The chemical problem at this site on an HTH merR-type domain-containing protein from Actinomycetes is to cover exposed nonpolar side chains while accommodating the charged and polar groups around them. Every binding effect and structure described here is inferred by computation, and none has been measured.

Target sequence: MRGDPTPRSARGVYGISVASELSGIPPQTLRHYERRGLLTPARSDGGTRRYSDDDLARLKRISQLVDQGVNLVGVAHILDLESKNDQLKADYSALELLNAKLKTRQNPERAAAPRQCRGEARREAV

Starting 70-residue minibinder: SDEEEEIEEMSVAEGMKIIKDTAKYMKSKKIYKAAMKAMKKAKKEAKSEKDLKRRLFRVQLRLLKIKWNQ

The two are predicted to dock like this:
């Protein structure tokens, strides 16, 4: 495939043994988490699971929650809520930016006018 | 085993790219030079392509452990 548009952090590059070693989660447990829908690693052309940096971060979060005694149903809900919260924060930031741009369009003369030249040159155009 | 399948499936070129990219991401001249040296050593000492893949896998894993623990 010519150039991969996937962000680097989301690209599946690591095999299951690497993911297991870094996360401390046994390979069969990683497969179980996938079956439960907690993560969806990419597949290579040969069908081998390839984990991304984002997948590894997600596994770290799963381990933290499991260590706190959260069952996997609860883990799935928490991960979903955290993802939705992150999206809402991003949406809010985007809307703040848009709102600032719309205020500038509403008063473009004020936003563009140099404040120090007020008064003398403009009044005498007639 | 899962490890052997993983090692065999990844090409030498892909393995080297992952090591190089990971070392660059860490933004340390010392780590980058060590990673390049380890790759050169693996190429020199490998007895077969399979052995080279295994050596590169170990270099990759060591580098990622450093990255992930920071």
């Amino acid at each position: 495939m010519r150039g991969d548009p996937t962000p680097r952090s989301a690209r599946g590059v690591y095999g299951i043994s690497v993911a297991s070693e870094l996360s401390g989660i046994p390979p069969q447990t990683l497969r179980h988490y996938e079956r439960r829908g907690l993560l969806t690693p990419a597949r290579s052309d040969g069908g081998t699971r390839r984990y991304s940096d984002d997948d590894l971060a997600r596994l770290k979060r799963i381990s933290q929650l499991v260590d706190q005694g959260v069952n996997l149903v609860g883990v799935a809900h928490i991960l979903d809520l955290e993802s939705k919260n992150d999206q809402l924060k991003a949406d809010y930031s985007a809307l703040e930016l848009l709102n600032a741009k719309l205020k500038t369009r509403q008063n473009p003369e004020r936003a563009a006018a140099p404040r120090q030249c007020r008064g003398e040159a403009r009044r005498e155009a007639v | 085993s899962d490890e052997e399948e993983e090692i065999e499936e990844m090409s030498v070129a892909e393995g080297m790219k992952i090591i190089k990219d990971t070392a660059k991401y860490m933004k340390s001249k010392k780590i980058y030079k060590a990673a390049m040296k380890a790759m050169k050593k693996a190429k020199k000492e490998a007895k077969s392509e399979k052995d080279l893949k295994r050596r590169l896998f170990r270099v990759q894993l060591r580098l990622l452990k450093i990255k992930w623990n920071q």

The starting binder meets the target through helices 1 and 2, which supply mostly acidic side chains, and helix 4, which supplies hydrophobic ones and lysines. Each mutant is compared with the parent, meaning the best design up to that point.

## A46->G

Binder A46 lies in a loop and has no lasting contact with the target. Removing its methyl group leaves predicted binding about the same, so the starting design remains the parent. Glycine makes no steady contact either. Elsewhere, binder K65 gains contact with target L22, while binder E6 and E9 lose hydrogen bonds to the target's G15 backbone and S44, respectively.

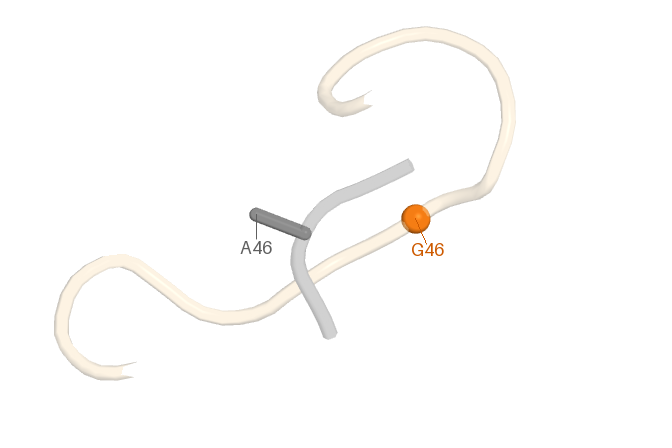
A46->G, with the old binder laid onto the new pose, shows the old residue in gray and the new in orange; target residues, blue in close-ups, are too distant to appear. The close-ups each come from a single predicted structure, whose polar contacts are dashed; some don't hold up in repeat predictions, and the text doesn't count them.

## E3->Q

In helix 1, binder E3 only grazes target S17. The predicted effect of replacing it with the corresponding amide is neutral, and the substitution is not kept. Glutamine rests more fully against S17, but binder W68 loses contact with target L22, so the changes may offset each other.

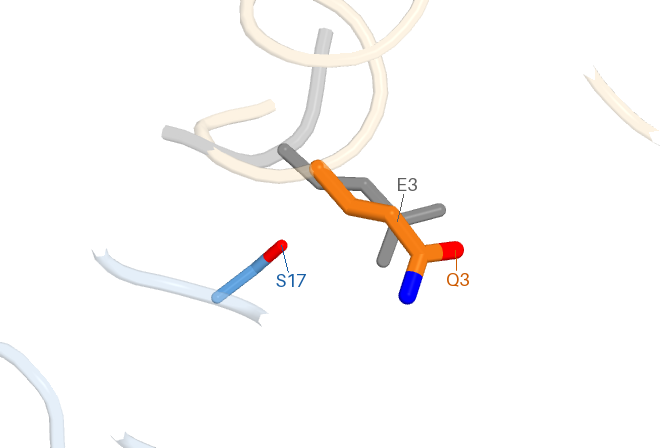
E3->Q is shown beside target S17.

## L64->R

Binder L64, in helix 4, sits against target Y14 and L22. Arginine here is predicted to diminish binding. The mutant has no reliable modelled placement, but a likely cost is putting a charged group against a largely nonpolar patch.

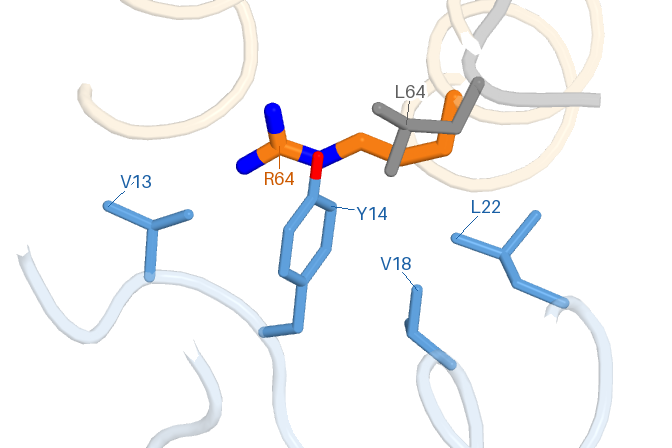
L64->R is shown with target V13, Y14, V18 and L22.

## E9->L

Leucine replaces binder E9, a helix 1 residue that hydrogen bonds to target S44 and T48 and forms a salt bridge with R50. The predicted effect is negative, and the binder's position becomes uncertain. A hydrocarbon side chain can make none of those polar interactions, which probably accounts for the result.

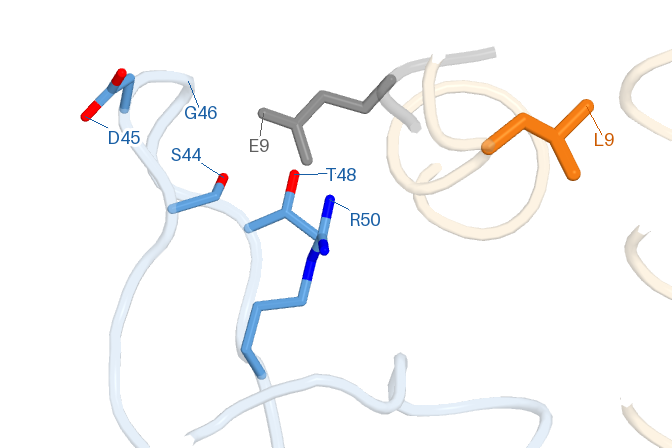
E9->L is laid onto the parent's pose near target S44, T48 and R50.

## K65->G

In helix 4, binder K65 lies along target E21 and pairs with its charge. Changing it to glycine is predicted to diminish binding. No dependable arrangement emerges for the complex. Losing the salt bridge and loosening the helix are both plausible causes, and this mutant cannot separate them.

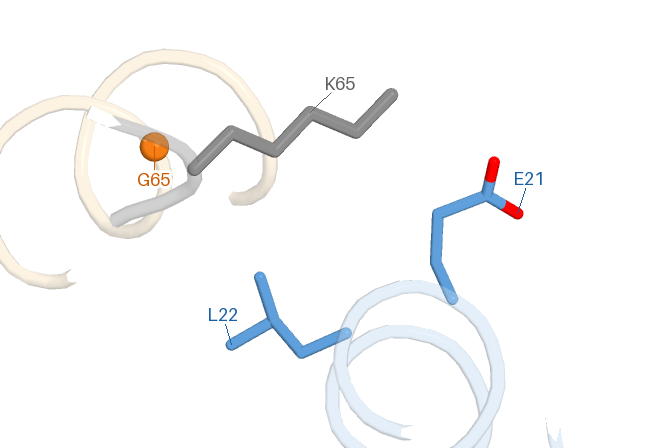
K65->G appears with target E21 and L22.

## W68->M

Binder W68, near the end of helix 4, covers target L22, L56, A57 and K60. With methionine in its place, the predicted effect is negative. The new contacts cannot be assigned with confidence, but a thin, flexible chain probably covers this surface less well than the broad indole ring.

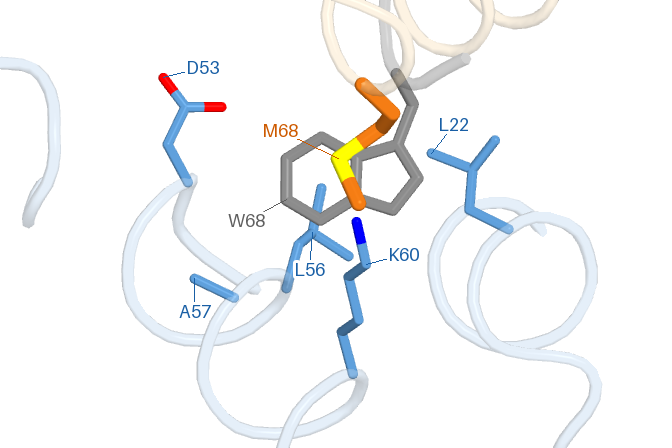
W68->M is shown among target L22, D53, L56, A57 and K60.

## E9->W

This substitution puts a large aromatic group where binder E9 makes its polar contacts with target S44, T48 and R50. It is predicted to diminish binding and leaves the docking unresolved. Since leucine also fares worse, the simplest inference is that this position depends on its carboxylate.

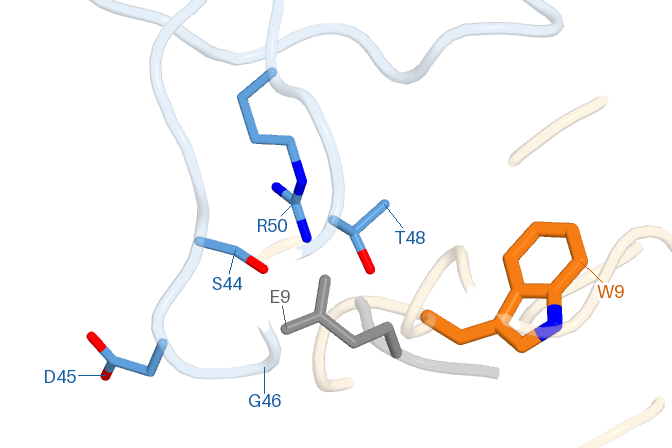
E9->W is overlaid on the parent's pose beside target S44, T48 and R50.

## E6->Y

Binder E6, in helix 1, touches target G15 and hydrogen bonds to the backbone of G15 and S17 and to the S17 side chain. Tyrosine is predicted to boost binding, and this mutant becomes the parent. Y6 hydrogen bonds to the backbone of target V13 and lies against V13, Y14, G15 and R50. The benefit probably comes from covering more surface with a ring while still offering the backbone a polar partner.

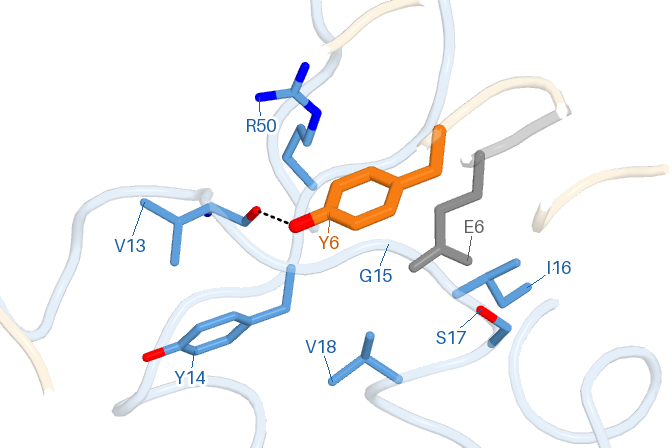
E6->Y is shown with target V13 through V18 and R50.

## F57->R

The ring of binder F57, in helix 4, rests on target V18. Exchanging it for arginine has a strongly negative predicted effect. The complex has no trustworthy geometry to inspect, but valine offers nothing to compensate a charge drawn out of water, which may explain the penalty.

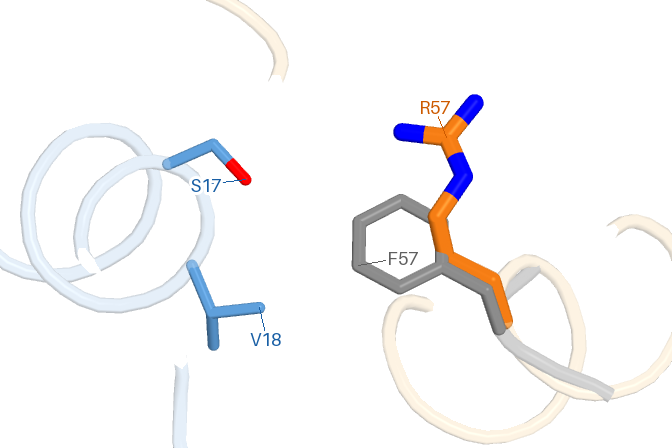
F57->R is laid onto the parent's pose next to target S17 and V18.

## Y6->W

Tryptophan replaces binder Y6, which bonds to the target's V13 backbone and contacts the surrounding loop and R50. This is predicted to diminish binding sharply, with no clear placement for the binder. The larger indole may not fit, and its NH is unlikely to reach the same point as the tyrosine hydroxyl.

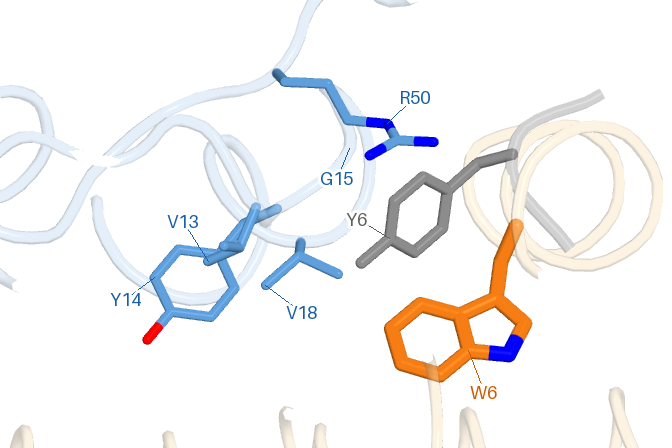
Y6->W is overlaid on the parent's pose with target V13, Y14, G15, V18 and R50.

## Q60->W

Binder Q60, in helix 4, makes only glancing contact with target Y14 and V18. For tryptophan, the predicted effect is large and negative. Its contacts are uncertain, though a rigid double ring may need more room than exists between helix 4 and the target.

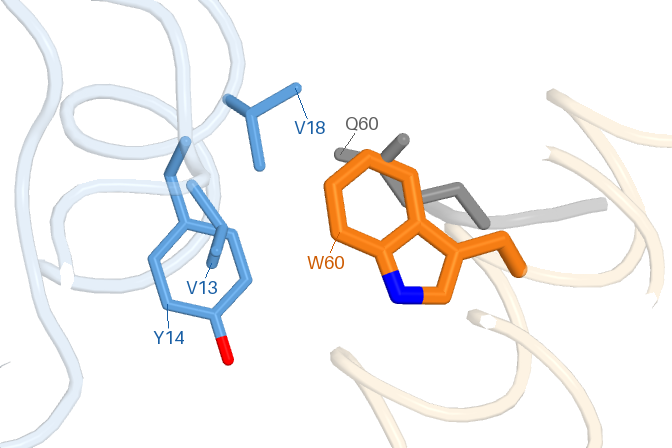
Q60->W appears beside target V13, Y14 and V18.

## F57->Y

This substitution adds a hydroxyl to binder F57, whose ring contacts target V18. It is predicted to boost binding greatly and joins Y6 in the parent. Y57 keeps the V18 contact and hydrogen bonds to target S17, a former partner of binder E6. Adding a polar bond while preserving the ring, which arginine lacks, is the likely advantage.

Other shifts may contribute. Binder Y6 reaches target V18, binder L61 reaches target L22, and binder K17 no longer sits near the like charge of target R11. Binder E9, however, loses a hydrogen bond to the target's G46 backbone.

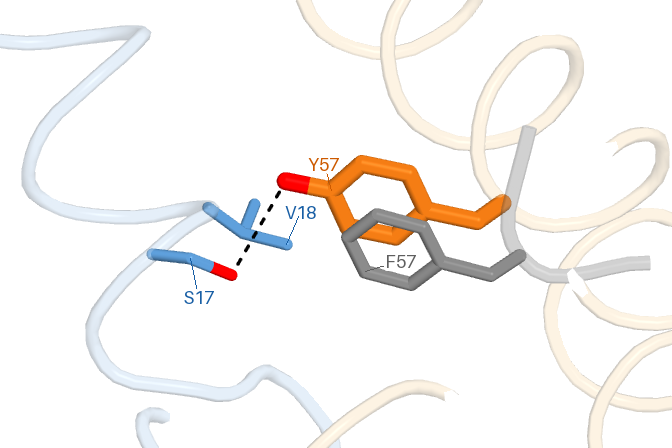
F57->Y is shown with target S17 and V18.

## Q60->M

In the current parent, binder Q60 leans against target Y14. The predicted effect of methionine is strongly positive, and it is carried forward with Y6 and Y57. M60 contacts the same tyrosine. Meanwhile, binder W68 gains a hydrogen bond to the backbone of target L22, and binder L61 loses its contact with L22. These changes alone do not explain so large a gain. Possibly a flexible, nonpolar chain is cheaper to bury than an amide and easier to fit than tryptophan.

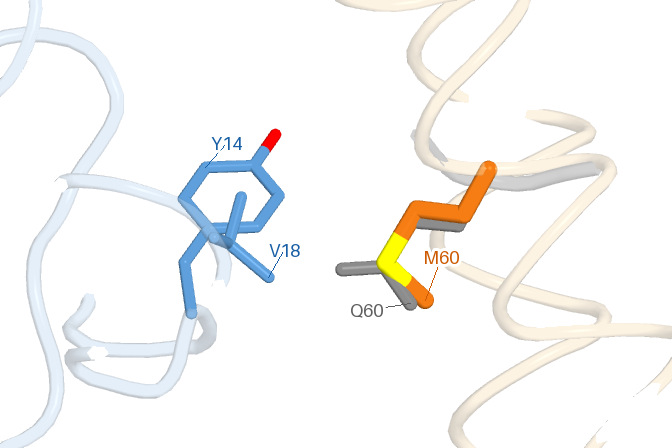
Q60->M is shown beside target Y14 and V18.

## Y6->G

Binder Y6 now spans target V13, Y14, G15, V18 and R50, still bonded to the V13 backbone. Removing its side chain is predicted to diminish binding severely. The binder shifts, and G6 merely brushes target S17. Binder D2 loses its contact with target I16 and its salt bridge to R31, while binder E9 trades its hydrogen bond to target S44 for a backbone one to R50. This suggests that tyrosine helps position helix 1 as a whole.

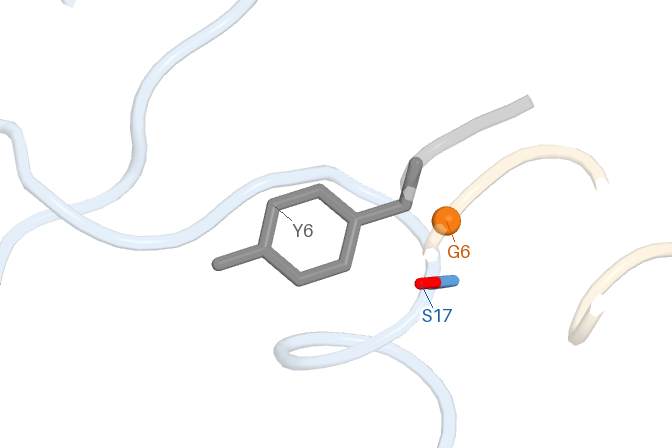
Y6->G is shown near target S17, with the old binder laid onto the new pose.

## L61->F

In helix 4, binder L61 nestles against target V18 and E21. Phenylalanine here has a strongly negative predicted effect, and no convincing bound arrangement is found. Both residues are hydrophobic, so the likelier difficulty is shape: a flat, longer ring may not fit where branched leucine does.

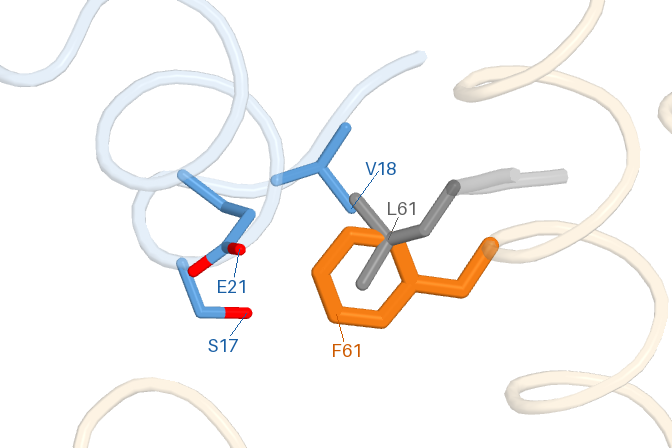
L61->F appears with target S17, V18 and E21.

## Y6->I

Isoleucine takes the place of binder Y6, which covers the target's V13 to G15 loop, V18 and R50. The substitution is predicted to diminish binding greatly, leaving the binder's position in doubt. Isoleucine lacks both the reach of tyrosine and its hydroxyl, so hydrophobicity alone appears insufficient.

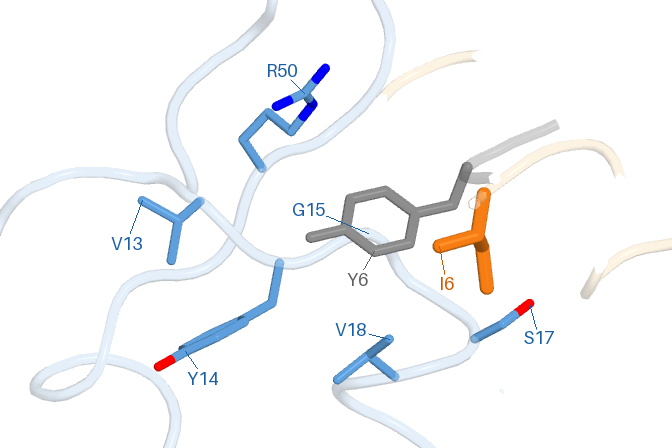
Y6->I is shown among target V13, Y14, G15, S17, V18 and R50.

## Y6->W alongside Y57 and M60

Tryptophan again replaces the binder tyrosine that bonds to target V13, this time in a parent carrying Y57 and M60. The predicted effect is strongly negative, and the docking is again unresolved. The helix 4 substitutions apparently do not relax the need for tyrosine's shape and hydroxyl.

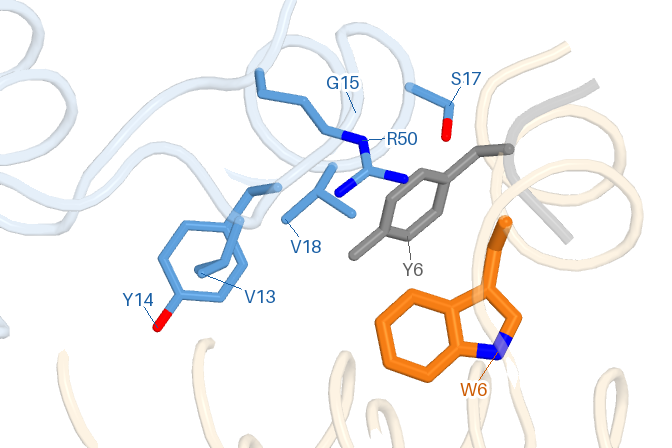
Y6->W is laid onto the parent's pose with target V13, Y14, G15, S17, V18 and R50.

## The resulting design and the target's preferences

The best design overall is E6->Y/F57->Y/Q60->M. Its interface is modelled with confidence, and its substitutions together are predicted to boost binding greatly over the start.

Final sequence: SDEEEYIEEMSVAEGMKIIKDTAKYMKSKKIYKAAMKAMKKAKKEAKSEKDLKRRLYRVMLRLLKIKWNQ

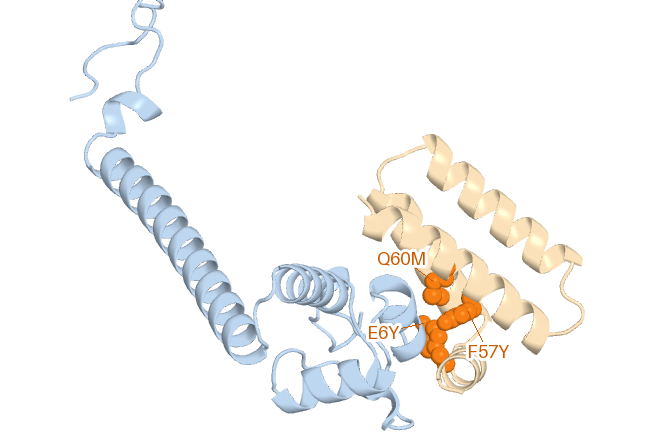
The whole final complex shows the target in pale blue, the binder in pale orange and the side chains that differ from the start as orange spheres.

The predictions favor tyrosines at binder positions 6 and 57, where a ring covers nonpolar surface and a hydroxyl can reach the target's V13 backbone or S17, respectively. Around target Y14, V18 and L22, they favor medium-sized nonpolar side chains, namely binder M60, L61 and L64. The broad ring of binder W68 extends this cover toward target L56, L59 and K60.

At the polar sites, the predictions favor keeping binder E9 against target S44, T48 and R50, and binder K65 against target E21. Binder D2, E14, D21 and K67 pair with target R31, R50, R8 and D53, respectively, and binder I18 contacts target V13 and Y14, although no mutant tests these positions.

The binder changes that the predictions disfavor are arginine at 57 or 64, bulky aromatics at 60 or 61, hydrophobic replacements at 9, glycine at 65, methionine at 68, and glycine, isoleucine or tryptophan in place of Y6. As modelled, this target wants closely fitted nonpolar side chains, with polar groups placed where it offers them a partner.